# An antibody Fv against a Cellulomonas CUE domain-containing protein

The surface this antibody covers is a patch of helices and adjoining loops on a CUE domain-containing protein from Cellulomonas. Acidic side chains lie there among small nonpolar ones such as valine, alanine and proline.

Target sequence: MPIEDEDKAIAEVVDRVTEKFPDVEPAVVRETVDAKLDGFDGAVVRDFVPVLVEHEAADELRGVEADDA

Starting design: VH: QVQLVQSGAEVKKPGASVKVSCKASGYTFTNYYMHWVRQAPGQGLEWMGRINISLNYIKYAPRLQDRVTMTRDTSTSTVYMELSSLRSEDTAVYYCARPAIRDNLSPAVWGQGTTVTVSS VL: DVVMTQSPLSLPVTLGQPASISCKSSQSLLHSYGDTYLNWFQQRPGQSPRRLIYKASNRASGVPDRFSGSGSGTDFTLKISRVEAEDVGVYYCMQTLYDPLTFGQGTRLEIK

The antibody's heavy and light chains are called VH and VL, and numbering runs sequentially along each chain. Every structure and outcome here comes from computational prediction of the interface, and none is measured. Each mutant is made from, and compared with, the current lead, which is initially the starting design.

## 1. VL position 33

Problem: What happens when we change Y to N at position 33 of VL, in CDR-L1?

Solution: The mutant comes out ahead in the prediction and becomes the current lead. The starting design cannot be placed reliably on the target, whereas this one can, with VL N33 just grazing target P26. So faint a contact explains little, though the bulkier tyrosine may have been in the way.

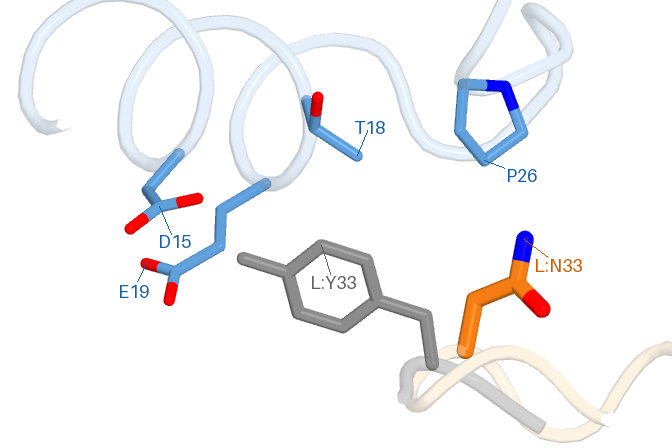
VL Y to N at position 33, with the old side chain gray, the new one orange, and target D15, T18, E19 and P26 blue. Only one of the repeated predictions is pictured each time, with dashes for its possible hydrogen bonds; the text counts only contacts that most of the models share.

## 2. VL position 37

Problem: In the same loop, how does Y to K at position 37 of VL fare?

Solution: The calculation strongly disfavors it. VL Y37 rests against target E25 and P26, and with lysine no dependable binding mode emerges. A positive charge might seem to suit a glutamate, but the broad ring probably matters more.

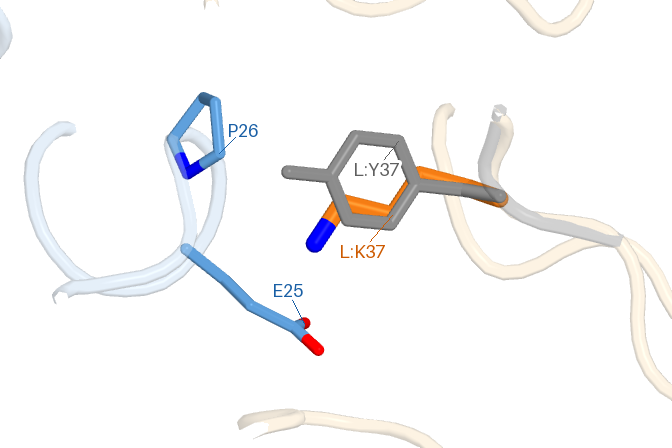
VL Y to K at position 37, overlaid on the lead's pose beside target E25 and P26.

## 3. VH position 103 and VL position 37

Problem: What if D to E at position 103 of VH, in CDR-H3, accompanies Y to R at position 37 of VL?

Solution: The pair is predicted to be very harmful. In the lead, VH D103 lies against target V24 and shares a backbone-to-backbone hydrogen bond with target E25, while VL Y37 covers target E25 and P26. The mutant's placement is uncertain. Losing the tyrosine again is a plausible cause, but the two mutations cannot be separated.

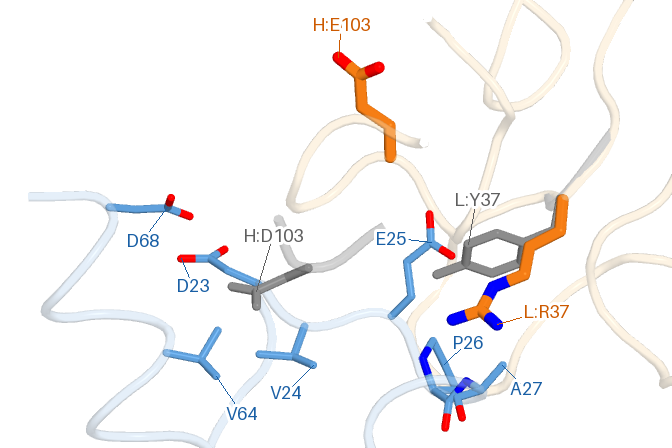
VH D to E at position 103 and VL Y to R at position 37, overlaid on the lead's pose near target V24, E25 and P26.

## 4. VH position 50

Problem: What do you expect from R to P at position 50 of VH, in CDR-H2?

Solution: This mutant falls far behind in the prediction. VH R50 forms a salt bridge with target E31, and with proline the antibody finds no convincing position. Proline cannot donate a hydrogen bond to the glutamate, and it may also distort the backbone.

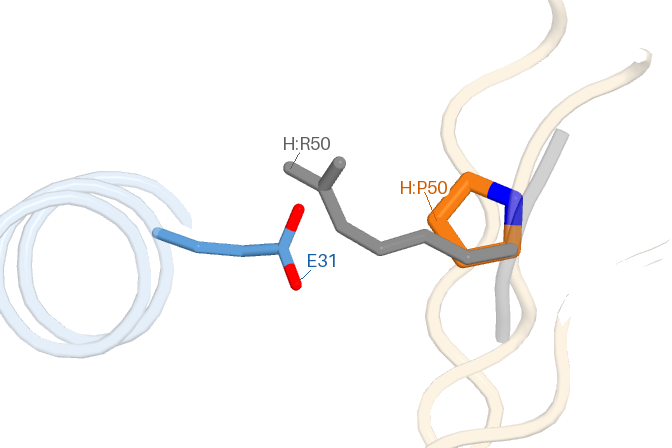
VH R to P at position 50, overlaid on the lead's pose beside target E31.

## 5. VH positions 50 and 102

Problem: How does VH respond to R to Q at position 50 together with R to F at position 102, in CDR-H3?

Solution: The combination is predicted to be highly deleterious. It replaces both the arginine that pairs with target E31 and the one that touches target V64 and hydrogen-bonds to its backbone. No reliable complex results. Giving up two positive charges against an acidic target may contribute.

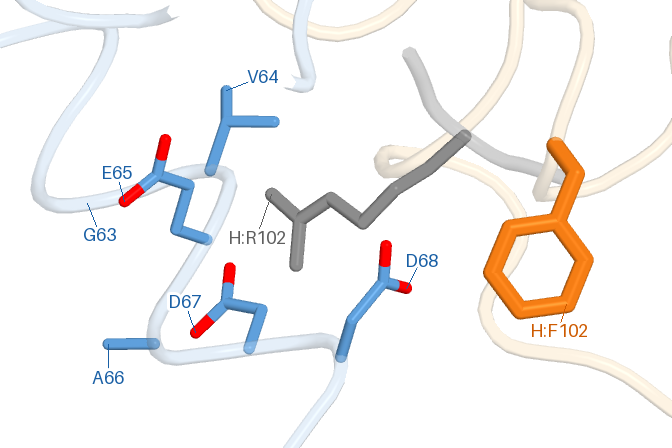
VH R to F at position 102, overlaid on the lead's pose near target G63, V64 and E65.

## 6. VH position 55 and VL position 96

Problem: What follows from L to N at position 55 of VH, in CDR-H2, plus T to Y at position 96 of VL, in CDR-L3?

Solution: The mutant is heavily disfavored by the calculation, and its docking is unresolved. VH L55 nestles against target T32, A35 and E60, while VL T96 only brushes target A27. Asparagine may sacrifice nonpolar packing, or tyrosine may crowd the interface, or both.

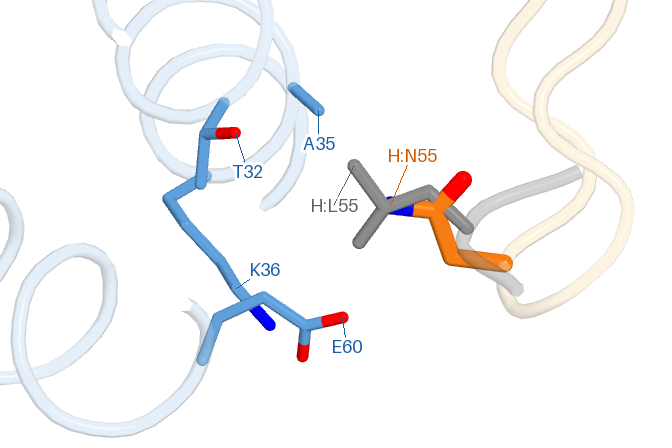
VH L to N at position 55, overlaid on the lead's pose among target T32, A35, K36 and E60.

## 7. Position 33 in both chains

Problem: Suppose we change Y to D at position 33 of VH, in CDR-H1, and N to D at position 33 of VL. Which way does the prediction move?

Solution: The mutant comes out far behind, with no settled pose. VH Y33 presses on target V28 and E31 and hydrogen-bonds to the latter, whereas VL N33 hardly reaches target P26. Loss of the ring and repulsion from the acidic surface are both reasonable explanations.

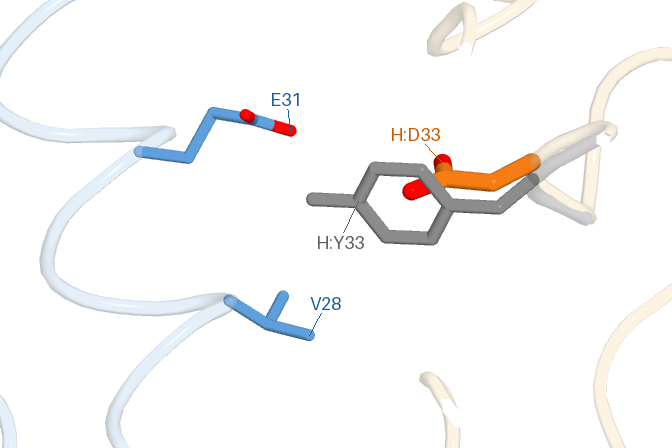
VH Y to D at position 33, overlaid on the lead's pose beside target V28 and E31.

## 8. VH position 50

Problem: What about R to H at position 50 of VH?

Solution: The calculation strongly favors it, and it joins VL N33 in the current lead. The salt bridge to target E31 gives way to a hydrogen bond and close packing against that residue. An approach between like charges, VL D99 and target E31, also disappears. A compact hydrogen-bonding ring seems to fit here better than a long charged chain.

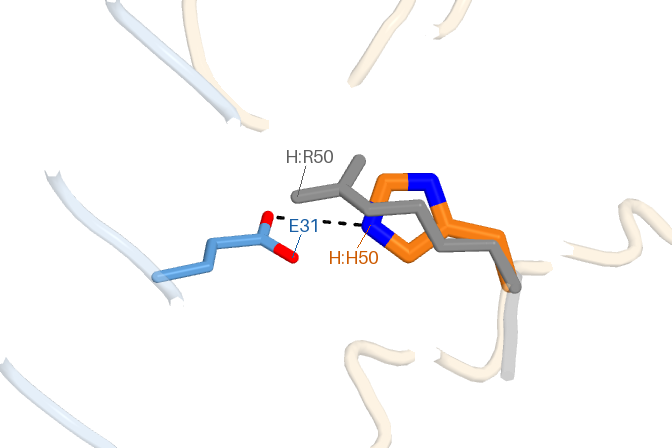
VH R to H at position 50, beside target E31.

## 9. VH positions 57 and 104

Problem: Within VH, what is the effect of Y to K at position 57, in CDR-H2, with N to H at position 104, in CDR-H3?

Solution: Together they are predicted to be severely harmful. VH Y57 lies across target E31, D34 and A35, and VH N104 touches and hydrogen-bonds to target E25. The mutant cannot be positioned with confidence, and this comparison alone does not say which mutation is responsible.

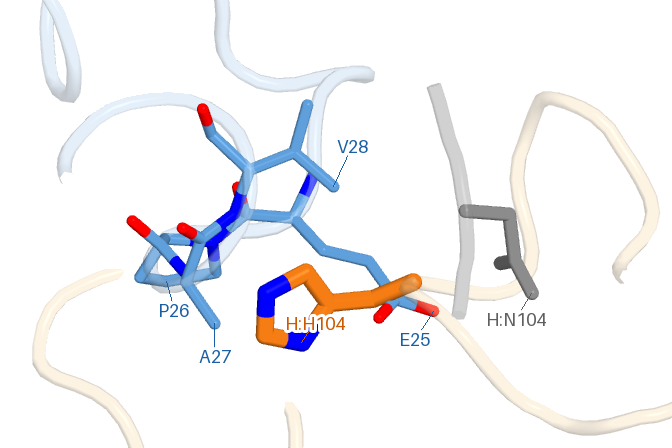
VH N to H at position 104, overlaid on the lead's pose near target E25, P26, A27 and V28.

## 10. VH position 102

Problem: Where does R to N at position 102 of VH leave us?

Solution: It comes out behind in the prediction. In the current lead, VH R102 only skims target G63 and V64, whereas asparagine sits against V64 and hydrogen-bonds to its backbone. VH D103 also gains contact with target V28 and V64, and VL L97 with target P26. However, VH D103 loses its packing on target V24 and its backbone hydrogen bond with target E25, which apparently outweighs the gains.

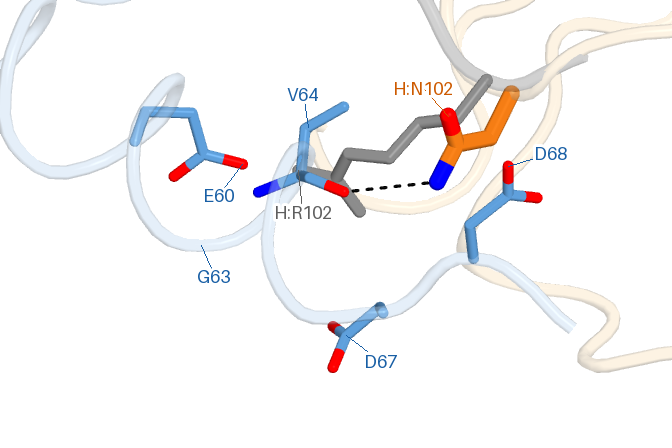
VH R to N at position 102, near target E60, G63 and V64.

## 11. VH position 57

Problem: What does Y to K at position 57 of VH do by itself?

Solution: It is predicted to be strongly deleterious. Without the ring over target E31, D34 and A35, no trustworthy pose remains, so this mutation could account for mutant 9 on its own. Nearby acids do not seem to make lysine a substitute for aromatic packing.

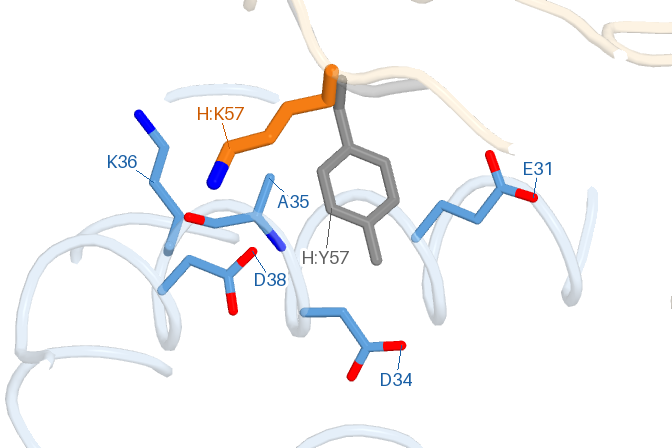
VH Y to K at position 57, overlaid on the lead's pose along target E31, D34, A35 and D38.

## 12. VH position 105

Problem: How should we rank L to H at position 105 of VH, in CDR-H3?

Solution: The prediction puts it far behind, with its placement in doubt. VH L105 contacts target V28 and uses its backbone to hydrogen-bond to target E25. A polar ring is probably a poor partner for the valine and may displace that backbone too.

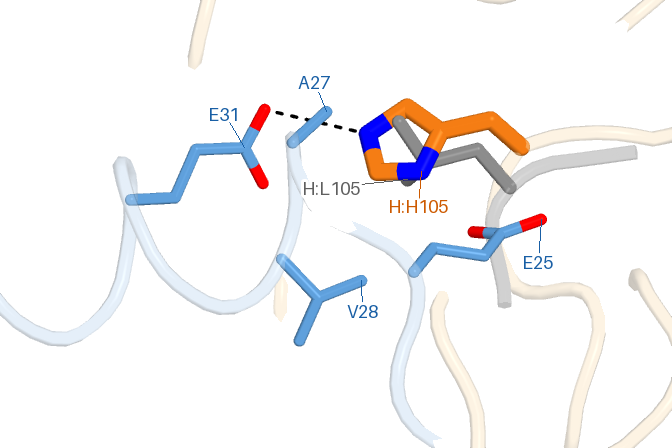
VH L to H at position 105, near target E25, A27, V28 and E31.

## 13. VH position 104

Problem: What comes of N to E at position 104 of VH?

Solution: The mutation is predicted to be about neutral, and the current lead stays. Packing against target E25 persists, but the hydrogen bond to it is replaced by neighboring negative charges. VL L97 also loses a backbone hydrogen bond to target R30. These contacts do not explain why the cost is negligible.

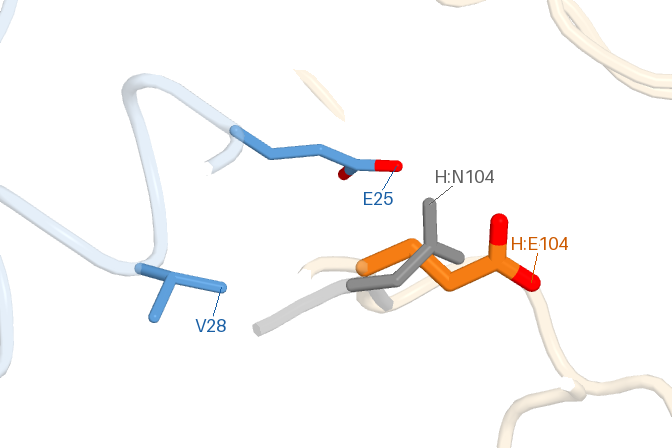
VH N to E at position 104, beside target E25 and V28.

## 14. VH positions 33 and 50

Problem: What if VH carries both Y to R at position 33 and H to K at position 50?

Solution: The calculation disfavors this by a wide margin. Both original rings touch and hydrogen-bond to target E31, and VH Y33 also meets target V28. The mutant has no clear binding mode, which suggests that flexible cations cannot replace this shaped pair.

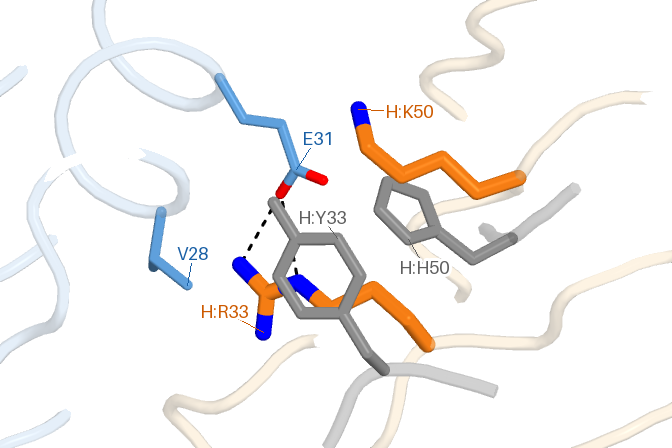
VH Y to R at position 33 and H to K at position 50, beside target V28 and E31.

## 15. VH position 103 and VL position 60

Problem: How does D to H at position 103 of VH fare alongside A to D at position 60 of VL, in CDR-L2?

Solution: The pair is predicted to be beneficial, and both enter the current lead. VH H103 keeps the packing on target V24 and the backbone hydrogen bond with target E25, and it also reaches target L61, touching it and hydrogen-bonding to its backbone. VL position 60 has no consistent target contact before or after. Histidine is thus the likelier contributor, although no mutant isolates it.

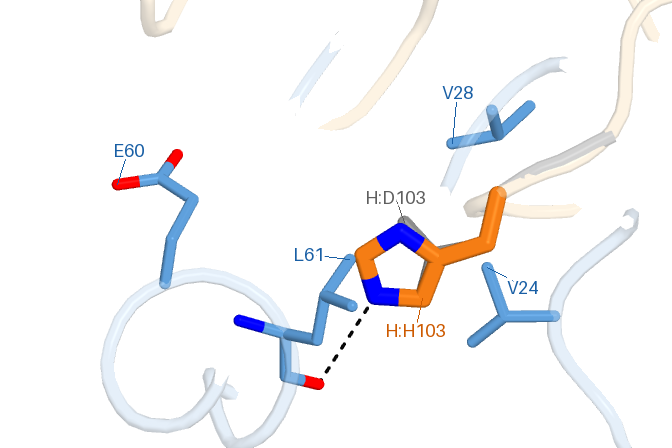
VH D to H at position 103, among target V24, V28, E60 and L61.

## What this target wants from a binder

Mutant 15 is the best design overall and comes out far ahead of the start, with a confidently predicted interface. It carries VH H50 and H103 and VL N33 and D60.

Final design: VH: QVQLVQSGAEVKKPGASVKVSCKASGYTFTNYYMHWVRQAPGQGLEWMGHINISLNYIKYAPRLQDRVTMTRDTSTSTVYMELSSLRSEDTAVYYCARPAIRHNLSPAVWGQGTTVTVSS VL: DVVMTQSPLSLPVTLGQPASISCKSSQSLLHSNGDTYLNWFQQRPGQSPRRLIYKASNRDSGVPDRFSGSGSGTDFTLKISRVEAEDVGVYYCMQTLYDPLTFGQGTRLEIK

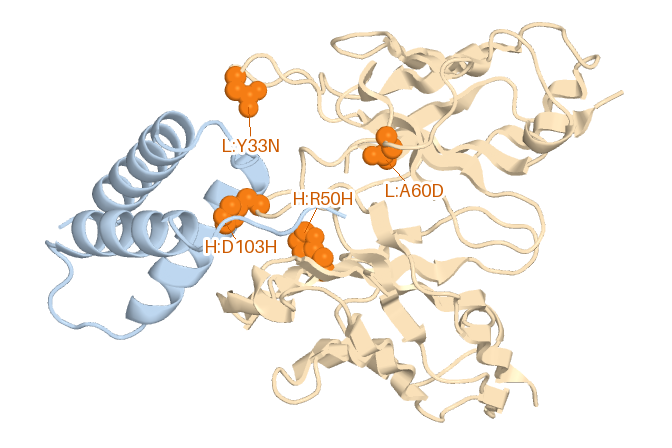
The whole final complex, with the target pale blue, the binder pale orange, and side chains that differ from the start as orange spheres.

Although the surface is acidic, the predictions favor rings and close packing over added positive charge. Around target E31, they favor hydrogen-bonding rings at VH Y33 and H50, with the aromatic VH Y57 alongside. Nearby, the nonpolar VH L55 covers target T32 and A35, and VH S54 hydrogen-bonds to target E60, though neither is tested alone.

Around target V24 to V28, they favor keeping the backbone hydrogen bonds from VH positions 103 and 105 to target E25. The preferred side chains are a leucine at VH 105, a tyrosine at VL 37 and probably a histidine at VH 103. VL H31 rests on target P26, and beside it asparagine is preferred to tyrosine at VL 33. Arginine is preferred to asparagine at VH 102, while VH 104 accepts either asparagine or glutamate.

The calculations argue against trading the packing tyrosines for charged residues, putting proline at VH 50 or histidine at VH 105, and gaining new contacts at the expense of the backbone pairing with target E25.